Researcher: How does a small protein grip a surface crowded with arginines and lysines, where nonpolar groups lie among charges that prefer water? That is the problem posed by this site on regulatory protein RecX from Pseudomonadota.

The target sequence is: MRAKKPRPRRAPRQAPNPVVRKKPEISLRARALQYLARREYSRAELRGKLLPYALTNEDSSQPENLDALLDDLTARGWLSDERAAMQLVRAKRSRFGAQRIAHELRQKGIAETLIGEALPQLKETEFETACEVWQKKFGALPLDAMEKAKQARFLQSRGFALEVIFKVLRSTDVEG

The starting minibinder, 76 residues long, is: PLVLSESQEDEIIFFAAFLEDTEEDREDRREARRQAEEEGDESGADFDQEAFVGEIIIQSLFNFIRFLSNLYIENQ

Backbone model:
């Protein structure tokens, strides 16, 4: 008496997605620490970087943990809007005016009080920075209103205040 | 009739041109973005320059309209 041999199951077909392999997943915390190891981030900025992974993590019982993770990283001192703001200021103050740096800080979700604390020191060096940026890009004073407008548009796109720009473009036509 | 001094004409020419967004300006912004990407400057590459420039142009437009209105009033 022979038992009926069950048919061997077909070897698992590579699903129509073998090109879509599940990648080894690192935790949201490990990924957050990888970002923070490279530079400072604002809370809003890091949240934006992590959100796609929190939404697509196969441990989806964890997506609400993103804000809890950010709170924990803040409490431990790894995440600081103040340090992120100061790092951005240090990185950009030699190339950009106060208006652009403030705009970049706002886009990263930095509070207006922190931005307001940074603005006075940015404005102290803004003219010197504008002169250096102008010298590198143009190096010659404008000969007519059209060239002056072109140079002014460039400097304004770098975030320099209009009064600073006019000072640069007219600065020291001192005889002698 | 509106009679303008040479310096007033130059100011009008400047402000009208200052409100432009030329192809050269756009190329400068594209080049800055390319350089940021090549250097790994994530913050420079992610910055929305077009939104920032748009806000600046709008602010400048209001200031220019105010300038023209004052100029017109002074010549009446």
């Amino acid at each position: 008496m022979r038992a009926k041999k069950p048919r061997p199951r077909r070897a698992p077909r590579q699903a129509p997605n073998p090109v879509v392999r599940k990648k080894p997943e690192i935790s949201l915390r490990a990924r957050a620490l990888q970002y923070l190891a490279r530079r400072e981030y604002s809370r809003a900025e890091l949240r934006g970087k992590l959100l796609p992974y929190a939404l697509t993590n196969e441990d989806s019982s964890q997506p609400e943990n993103l804000d809890a993770l950010l709170d924990d990283l803040t409490a431990r001192g790894w995440l600081s809007d103040e340090r992120a703001a100061m790092q951005l200021v240090r990185a950009k103050r030699s190339r950009f005016g106060a208006q652009r740096i403030a705009h970049e800080l706002r886009q990263k979700g930095i509070a207006e009080t922190l931005i307001g604390e940074a603005l006075p020191q940015l404005k102290e060096t803004e003219f010197e920075t504008a002169c250096e940026v102008w010298q590198k890009k143009f190096g010659a004073l404008p000969l007519d209103a059209m060239e002056k407008a072109k140079q002014a548009r460039f400097l304004q796109s770098r975030g320099f205040a209009l009064e600073v720009i006019f000072k640069v473009l007219r600065s020291t036509d001192v005889e002698g | 009739p509106l009679v303008l001094s040479e310096s007033q004409e130059d100011e009008i020419i400047f402000f009208a041109a200052f409100l432009e967004d030329t192809e050269e300006d756009r190329e400068d912004r594209r080049e800055a973005r390319r350089q940021a990407e090549e250097e790994g400057d994530e913050s420079g590459a992610d910055f929305d320059q077009e939104a920032f420039v748009g806000e600046i142009i709008i602010q400048s437009l209001f200031n220019f309209i105010r300038f023209l209105s004052n100029l017109y009033i002074e010549n009446q």

Modeller: All structures and binding effects discussed here are computed predictions, not experimental findings. Each binder mutant is compared with the reference, meaning the best design so far.

Researcher: In the binder's first helix, Phe14 rests against RecX Lys148, Ala149, Ala152 and Phe166. What does Phe14Lys do?

Modeller: It ranks far worse, and Phe14 stays. The model cannot place this mutant on the target with confidence. Lysine probably fails to replace the ring's nonpolar packing, while bringing a positive charge near RecX Lys148.

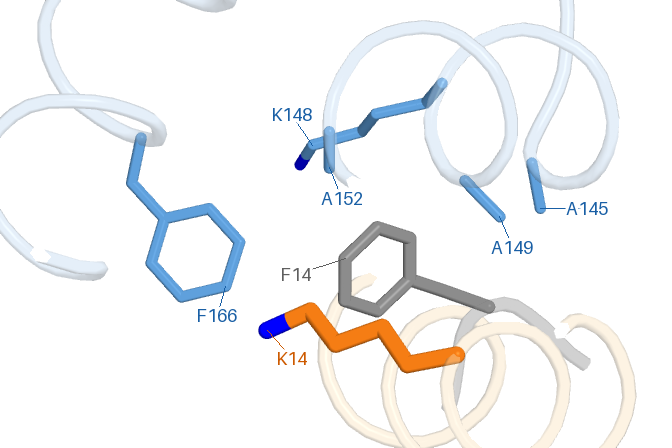
Phe14Lys laid onto the reference pose, with the old side chain gray, the new one orange, and target residues including Lys148, Ala149, Ala152 and Phe166 blue. Dashes in these pictures mark polar contacts in a single prediction; some don't hold up in repeat predictions, and the text doesn't count them.

Researcher: Its neighbour Phe15 has no consistent contact with RecX. What about Phe15Trp?

Modeller: This mutant ranks better and becomes the reference. Trp15 lies against RecX Phe166, so the larger ring may bridge a gap. Salt bridges also rearrange: binder Asp28 switches from RecX Lys137 to Arg158, and binder Glu39 replaces Asp41 as the partner of RecX Arg95.

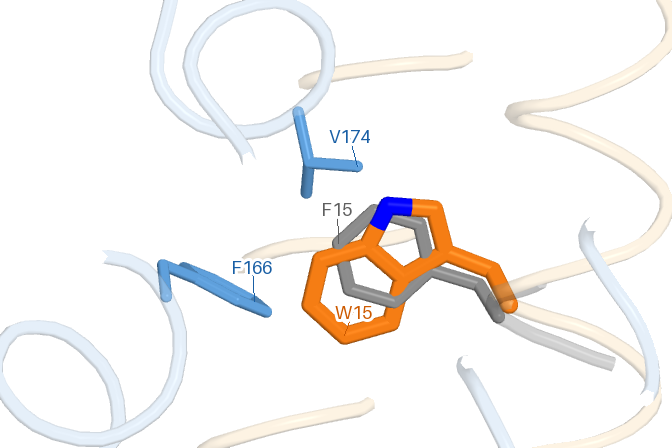
Phe15Trp beside target Phe166 and Val174.

Researcher: Ala32, in the binder's second helix, also lacks a steady partner. How does Ala32Leu fare?

Modeller: Predicted affinity increases, and the mutation is carried forward. Leu32 meets RecX Phe96 and Arg158, which suggests that a longer side chain reaches surface that alanine cannot. Although charged at its tip, arginine has a hydrocarbon stem suited to packing.

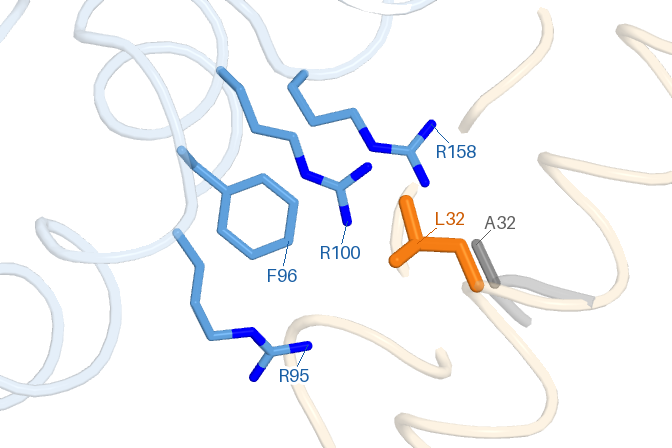
Ala32Leu with target Arg95, Phe96, Arg100 and Arg158.

Researcher: Glu20, in a binder loop, only grazes RecX Arg153. What happens with Glu20Met?

Modeller: The ranking is about the same, so the reference stands. Methionine also just brushes Arg153, and neither side chain seems engaged enough to matter in this design.

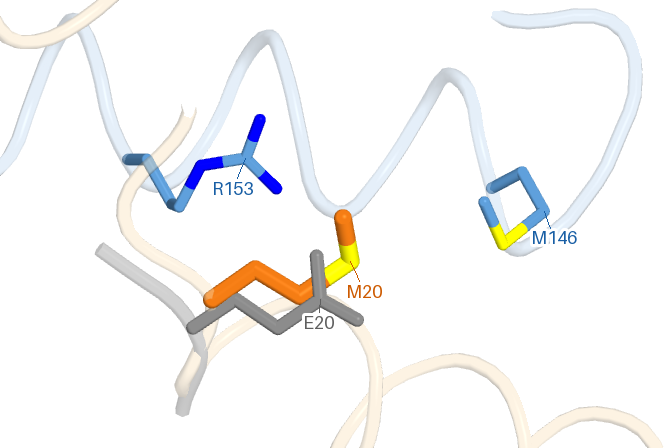
Glu20Met near target Met146 and Arg153.

Researcher: In the binder's fourth helix, Phe52 sits among RecX Gln99, Arg100, His103, Ser157 and Gly159. And Phe52Gln?

Modeller: It is predicted to bind worse and is set aside. Gln52 hydrogen-bonds to RecX His103, but the broad packing disappears and the binder shifts, with its Glu42 losing salt bridges to RecX Arg39 and Lys49. A hydrogen bond apparently cannot substitute for the ring's surface.

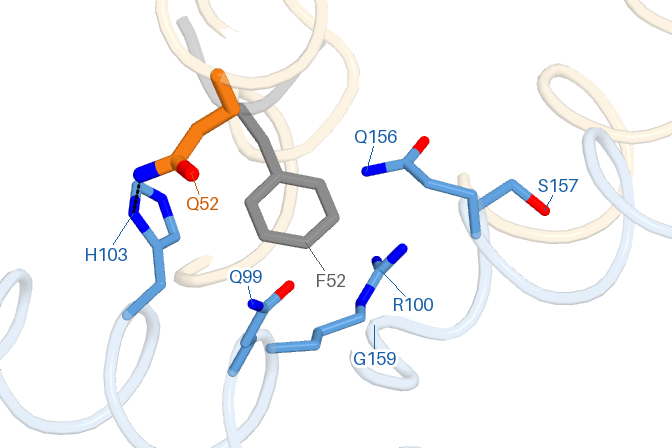
Phe52Gln among target Gln99, Arg100, His103, Ser157 and Gly159.

Researcher: Ala45, in the binder's third helix, makes no lasting contact. What follows from Ala45Leu?

Modeller: Predicted affinity is essentially unchanged, and alanine stays. Leucine finds no partner either, presumably because no target surface is within reach.

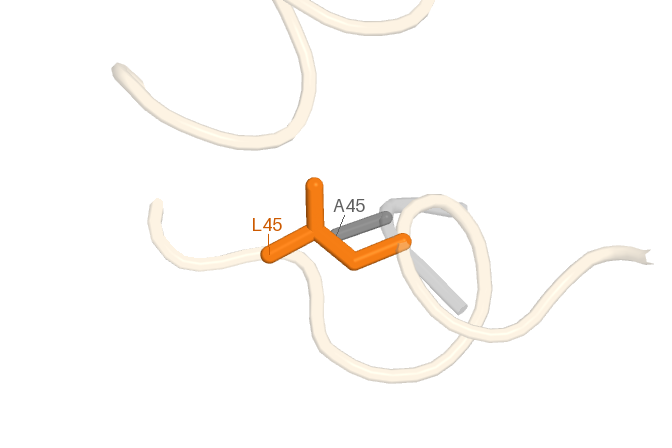
Ala45Leu, with no target residue close enough to be drawn.

Researcher: Binder Ala17, in the first helix, touches RecX Met146, and its backbone hydrogen-bonds to RecX Arg153. How about Ala17Arg?

Modeller: It is predicted to be tolerated, without a gain, and is not kept. Arg17 lies against RecX Met146 and Ala149, and the binder's backbone gains hydrogen bonds to Arg153. Having the new positive charge near that same arginine may offset these additions.

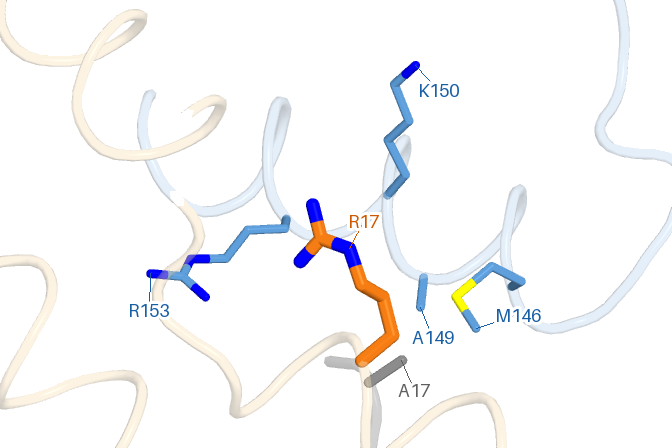
Ala17Arg with target Met146, Ala149, Lys150 and Arg153.

Researcher: Glu55, in the binder's fourth helix, hydrogen-bonds to RecX His103. Where does Glu55Leu rank?

Modeller: About level with the reference, which is retained. Leucine scarcely reaches the histidine, so the lost bond probably contributes little, as is common where water can compete.

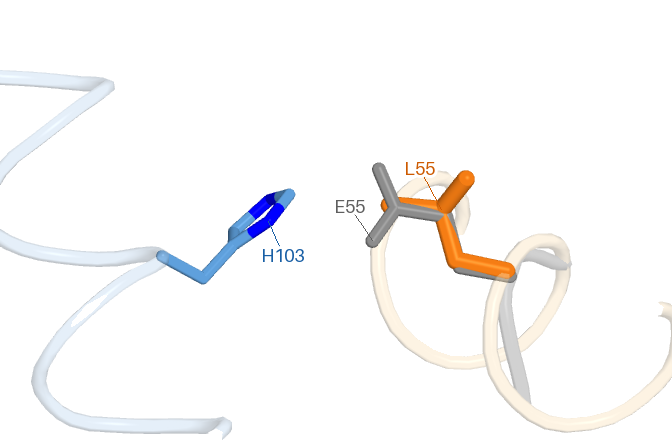
Glu55Leu beside target His103.

Researcher: Gly44, in the binder's third helix, lightly brushes RecX Lys92, Arg100 and Glu104. What does Gly44Asp do?

Modeller: By the model, it is about as likely to bind, so glycine remains. Asp44 forms salt bridges with RecX Lys92, Arg95 and Arg100, but sits near the negative Glu104. Meanwhile binder Trp15 loses RecX Phe166, and binder Glu39 loses RecX Arg95. The gains and losses plausibly cancel.

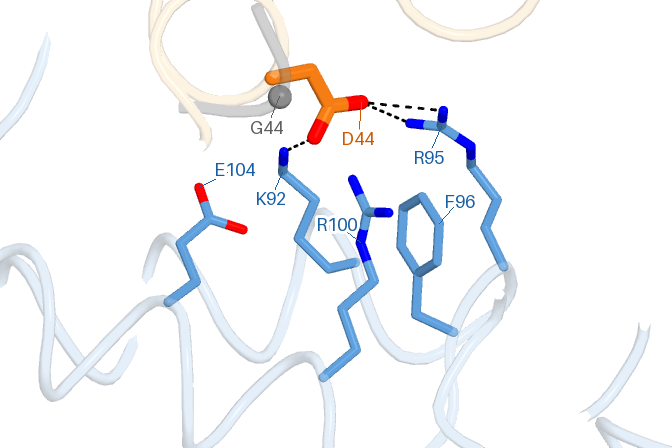
Gly44Asp among target Lys92, Arg95, Arg100 and Glu104.

Researcher: In the reference, Glu39 of the second helix pairs with RecX Arg95. What comes of reversing its charge with Glu39Lys?

Modeller: The reversal is predicted to be tolerated, ranking about the same, and is not adopted. Lys39 now puts a like charge near Arg95. That salt bridge seems dispensable, perhaps because water screens these flexible side chains.

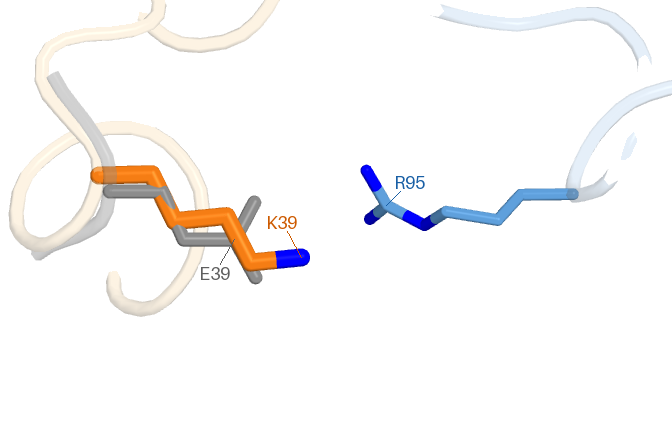
Glu39Lys beside target Arg95.

Researcher: Back at binder Phe52, with its ring against RecX Gln99, Arg100, His103, Ser157 and Gly159, what about Phe52Ala?

Modeller: Predicted affinity decreases, and the reference holds. Ala52 makes only a glancing contact with RecX Gln156. A methyl group is probably too small to fill the space the ring occupies.

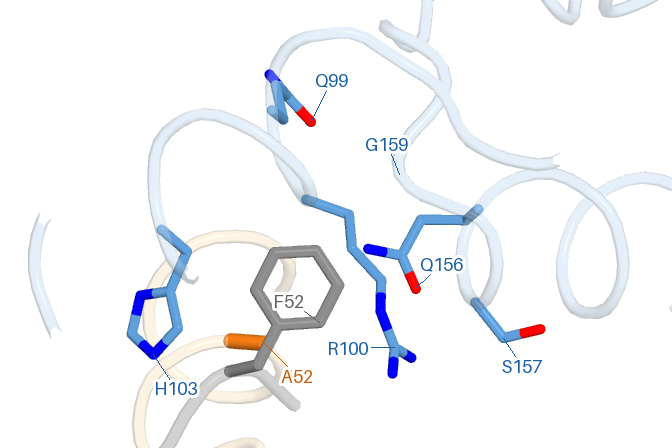
Phe52Ala with target Gln99, Arg100, His103 and Gln156.

Researcher: And Phe52Thr, replacing the same ring at the same patch?

Modeller: That mutation is predicted to be damaging and is dropped. Thr52 has no stable contact, the binder moves, and its Glu42 again parts from RecX Arg39 and Lys49. Together, glutamine, alanine and threonine suggest that this position needs a large nonpolar surface.

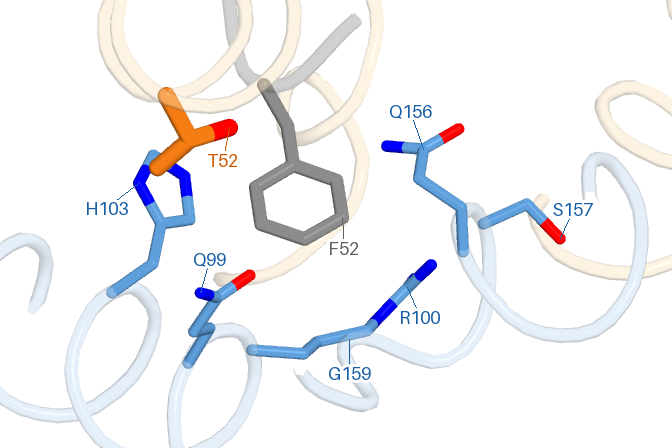
Phe52Thr with target Gln99, Arg100, His103 and Ser157.

Researcher: Binder Ala17 still touches RecX Met146 and bonds through its backbone to Arg153. How does Ala17Tyr compare?

Modeller: It ranks much the same, so alanine is kept. Tyr17 preserves both interactions, while binder Ile13 loses its contact with Met146. With alanine, arginine and tyrosine all comparable, side-chain identity appears to matter little here.

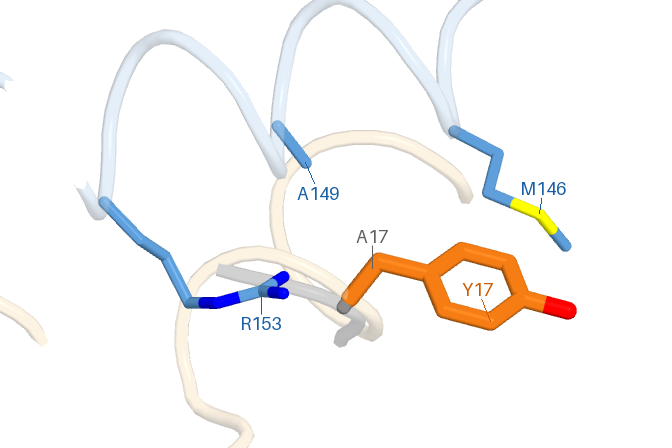
Ala17Tyr near target Met146, Ala149 and Arg153.

Researcher: Phe18, in the binder's first helix, lies against RecX Ala152, Arg153, Gln156 and Leu162. What is the effect of Phe18Leu?

Modeller: The mutant is predicted to bind better and becomes the reference. Leu18 settles against RecX Ala149 and Ala152. Binder Glu20 gains a salt bridge to RecX Arg153, while binder Asp25 stops packing against that arginine. Leucine may fit the alanine-lined surface more comfortably, though the contacts alone do not settle why.

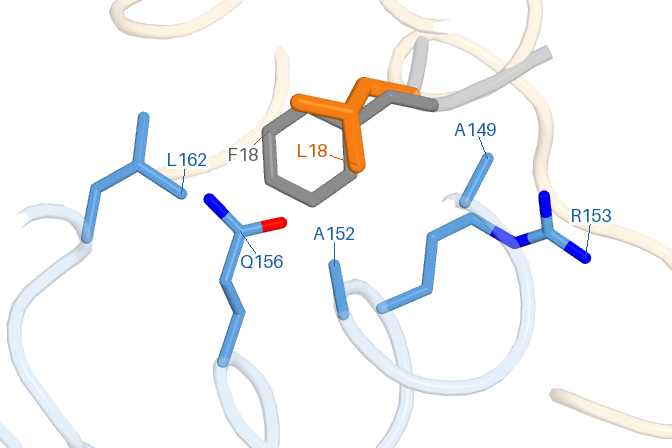
Phe18Leu among target Ala149, Ala152, Arg153, Gln156 and Leu162.

Researcher: Binder Leu32 rests on RecX Phe96 and Arg158. What happens with Leu32Gln?

Modeller: Predicted affinity holds about steady, and leucine stays. Gln32 gives up Phe96 but still leans on Arg158 and hydrogen-bonds to RecX Arg100. The polar contact may compensate, suggesting that reach matters more here than strict hydrophobicity.

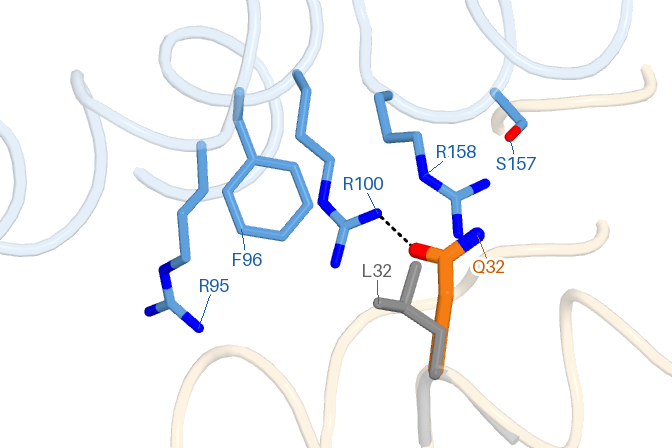
Leu32Gln with target Phe96, Arg100 and Arg158.

Researcher: And Leu32Ile, starting from those same leucine contacts?

Modeller: It is predicted to be neutral, leaving the reference unchanged. Ile32 keeps RecX Phe96 and Arg158, so either branching pattern seems to fit. Elsewhere, binder Asp25 regains packing with RecX Arg153 and binder Gln49 hydrogen-bonds to RecX Arg100, without evident benefit.

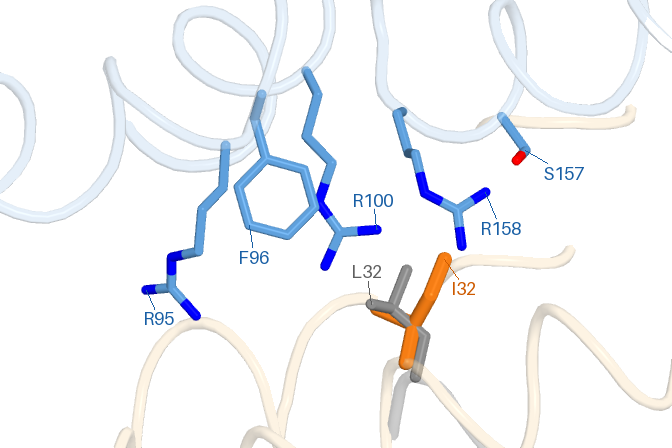
Leu32Ile with target Phe96, Arg100 and Arg158.

Researcher: Which design is best overall?

Modeller: The one carrying Phe15Trp, Ala32Leu and Phe18Leu. It ranks far better than the start, and its interface is predicted with confidence.

Its sequence is: PLVLSESQEDEIIFWAALLEDTEEDREDRRELRRQAEEEGDESGADFDQEAFVGEIIIQSLFNFIRFLSNLYIENQ

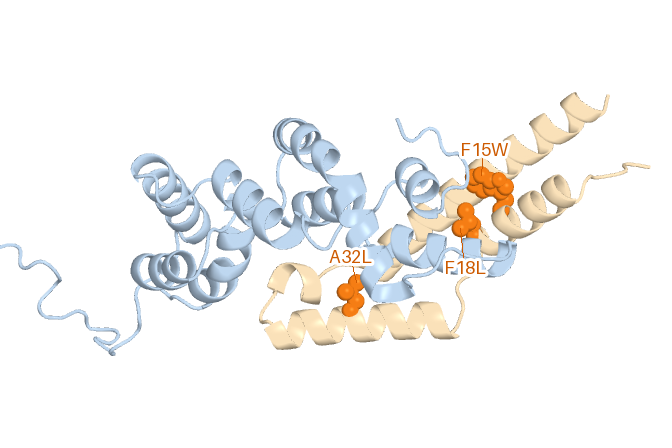
The final complex, with RecX pale blue, the binder pale orange, and the side chains from Phe15Trp, Phe18Leu and Ala32Leu as orange spheres.

Researcher: So what does this target want from a binder?

Modeller: The predictions favor well-fitted packing, even on so charged a surface. In the binder's first helix, that means Phe14 and the smaller Leu18 against RecX Ala149 and Ala152, with the large ring of Trp15 reaching RecX Leu162 and Phe166. Binder position 32 favors a side chain long enough to meet RecX Arg158, whether leucine, isoleucine or glutamine. Binder position 52 favors its phenylalanine ring, spread across the patch around RecX Arg100 and His103.

Acidic binder residues complement the surrounding positive charges, but adding salt bridges at position 44 or removing one at position 39 makes little predicted difference, and positions 17, 20, 45 and 55 accept the substitutions considered. What the predictions advise against is a positive charge in place of Phe14, or a small or polar residue in place of Phe52.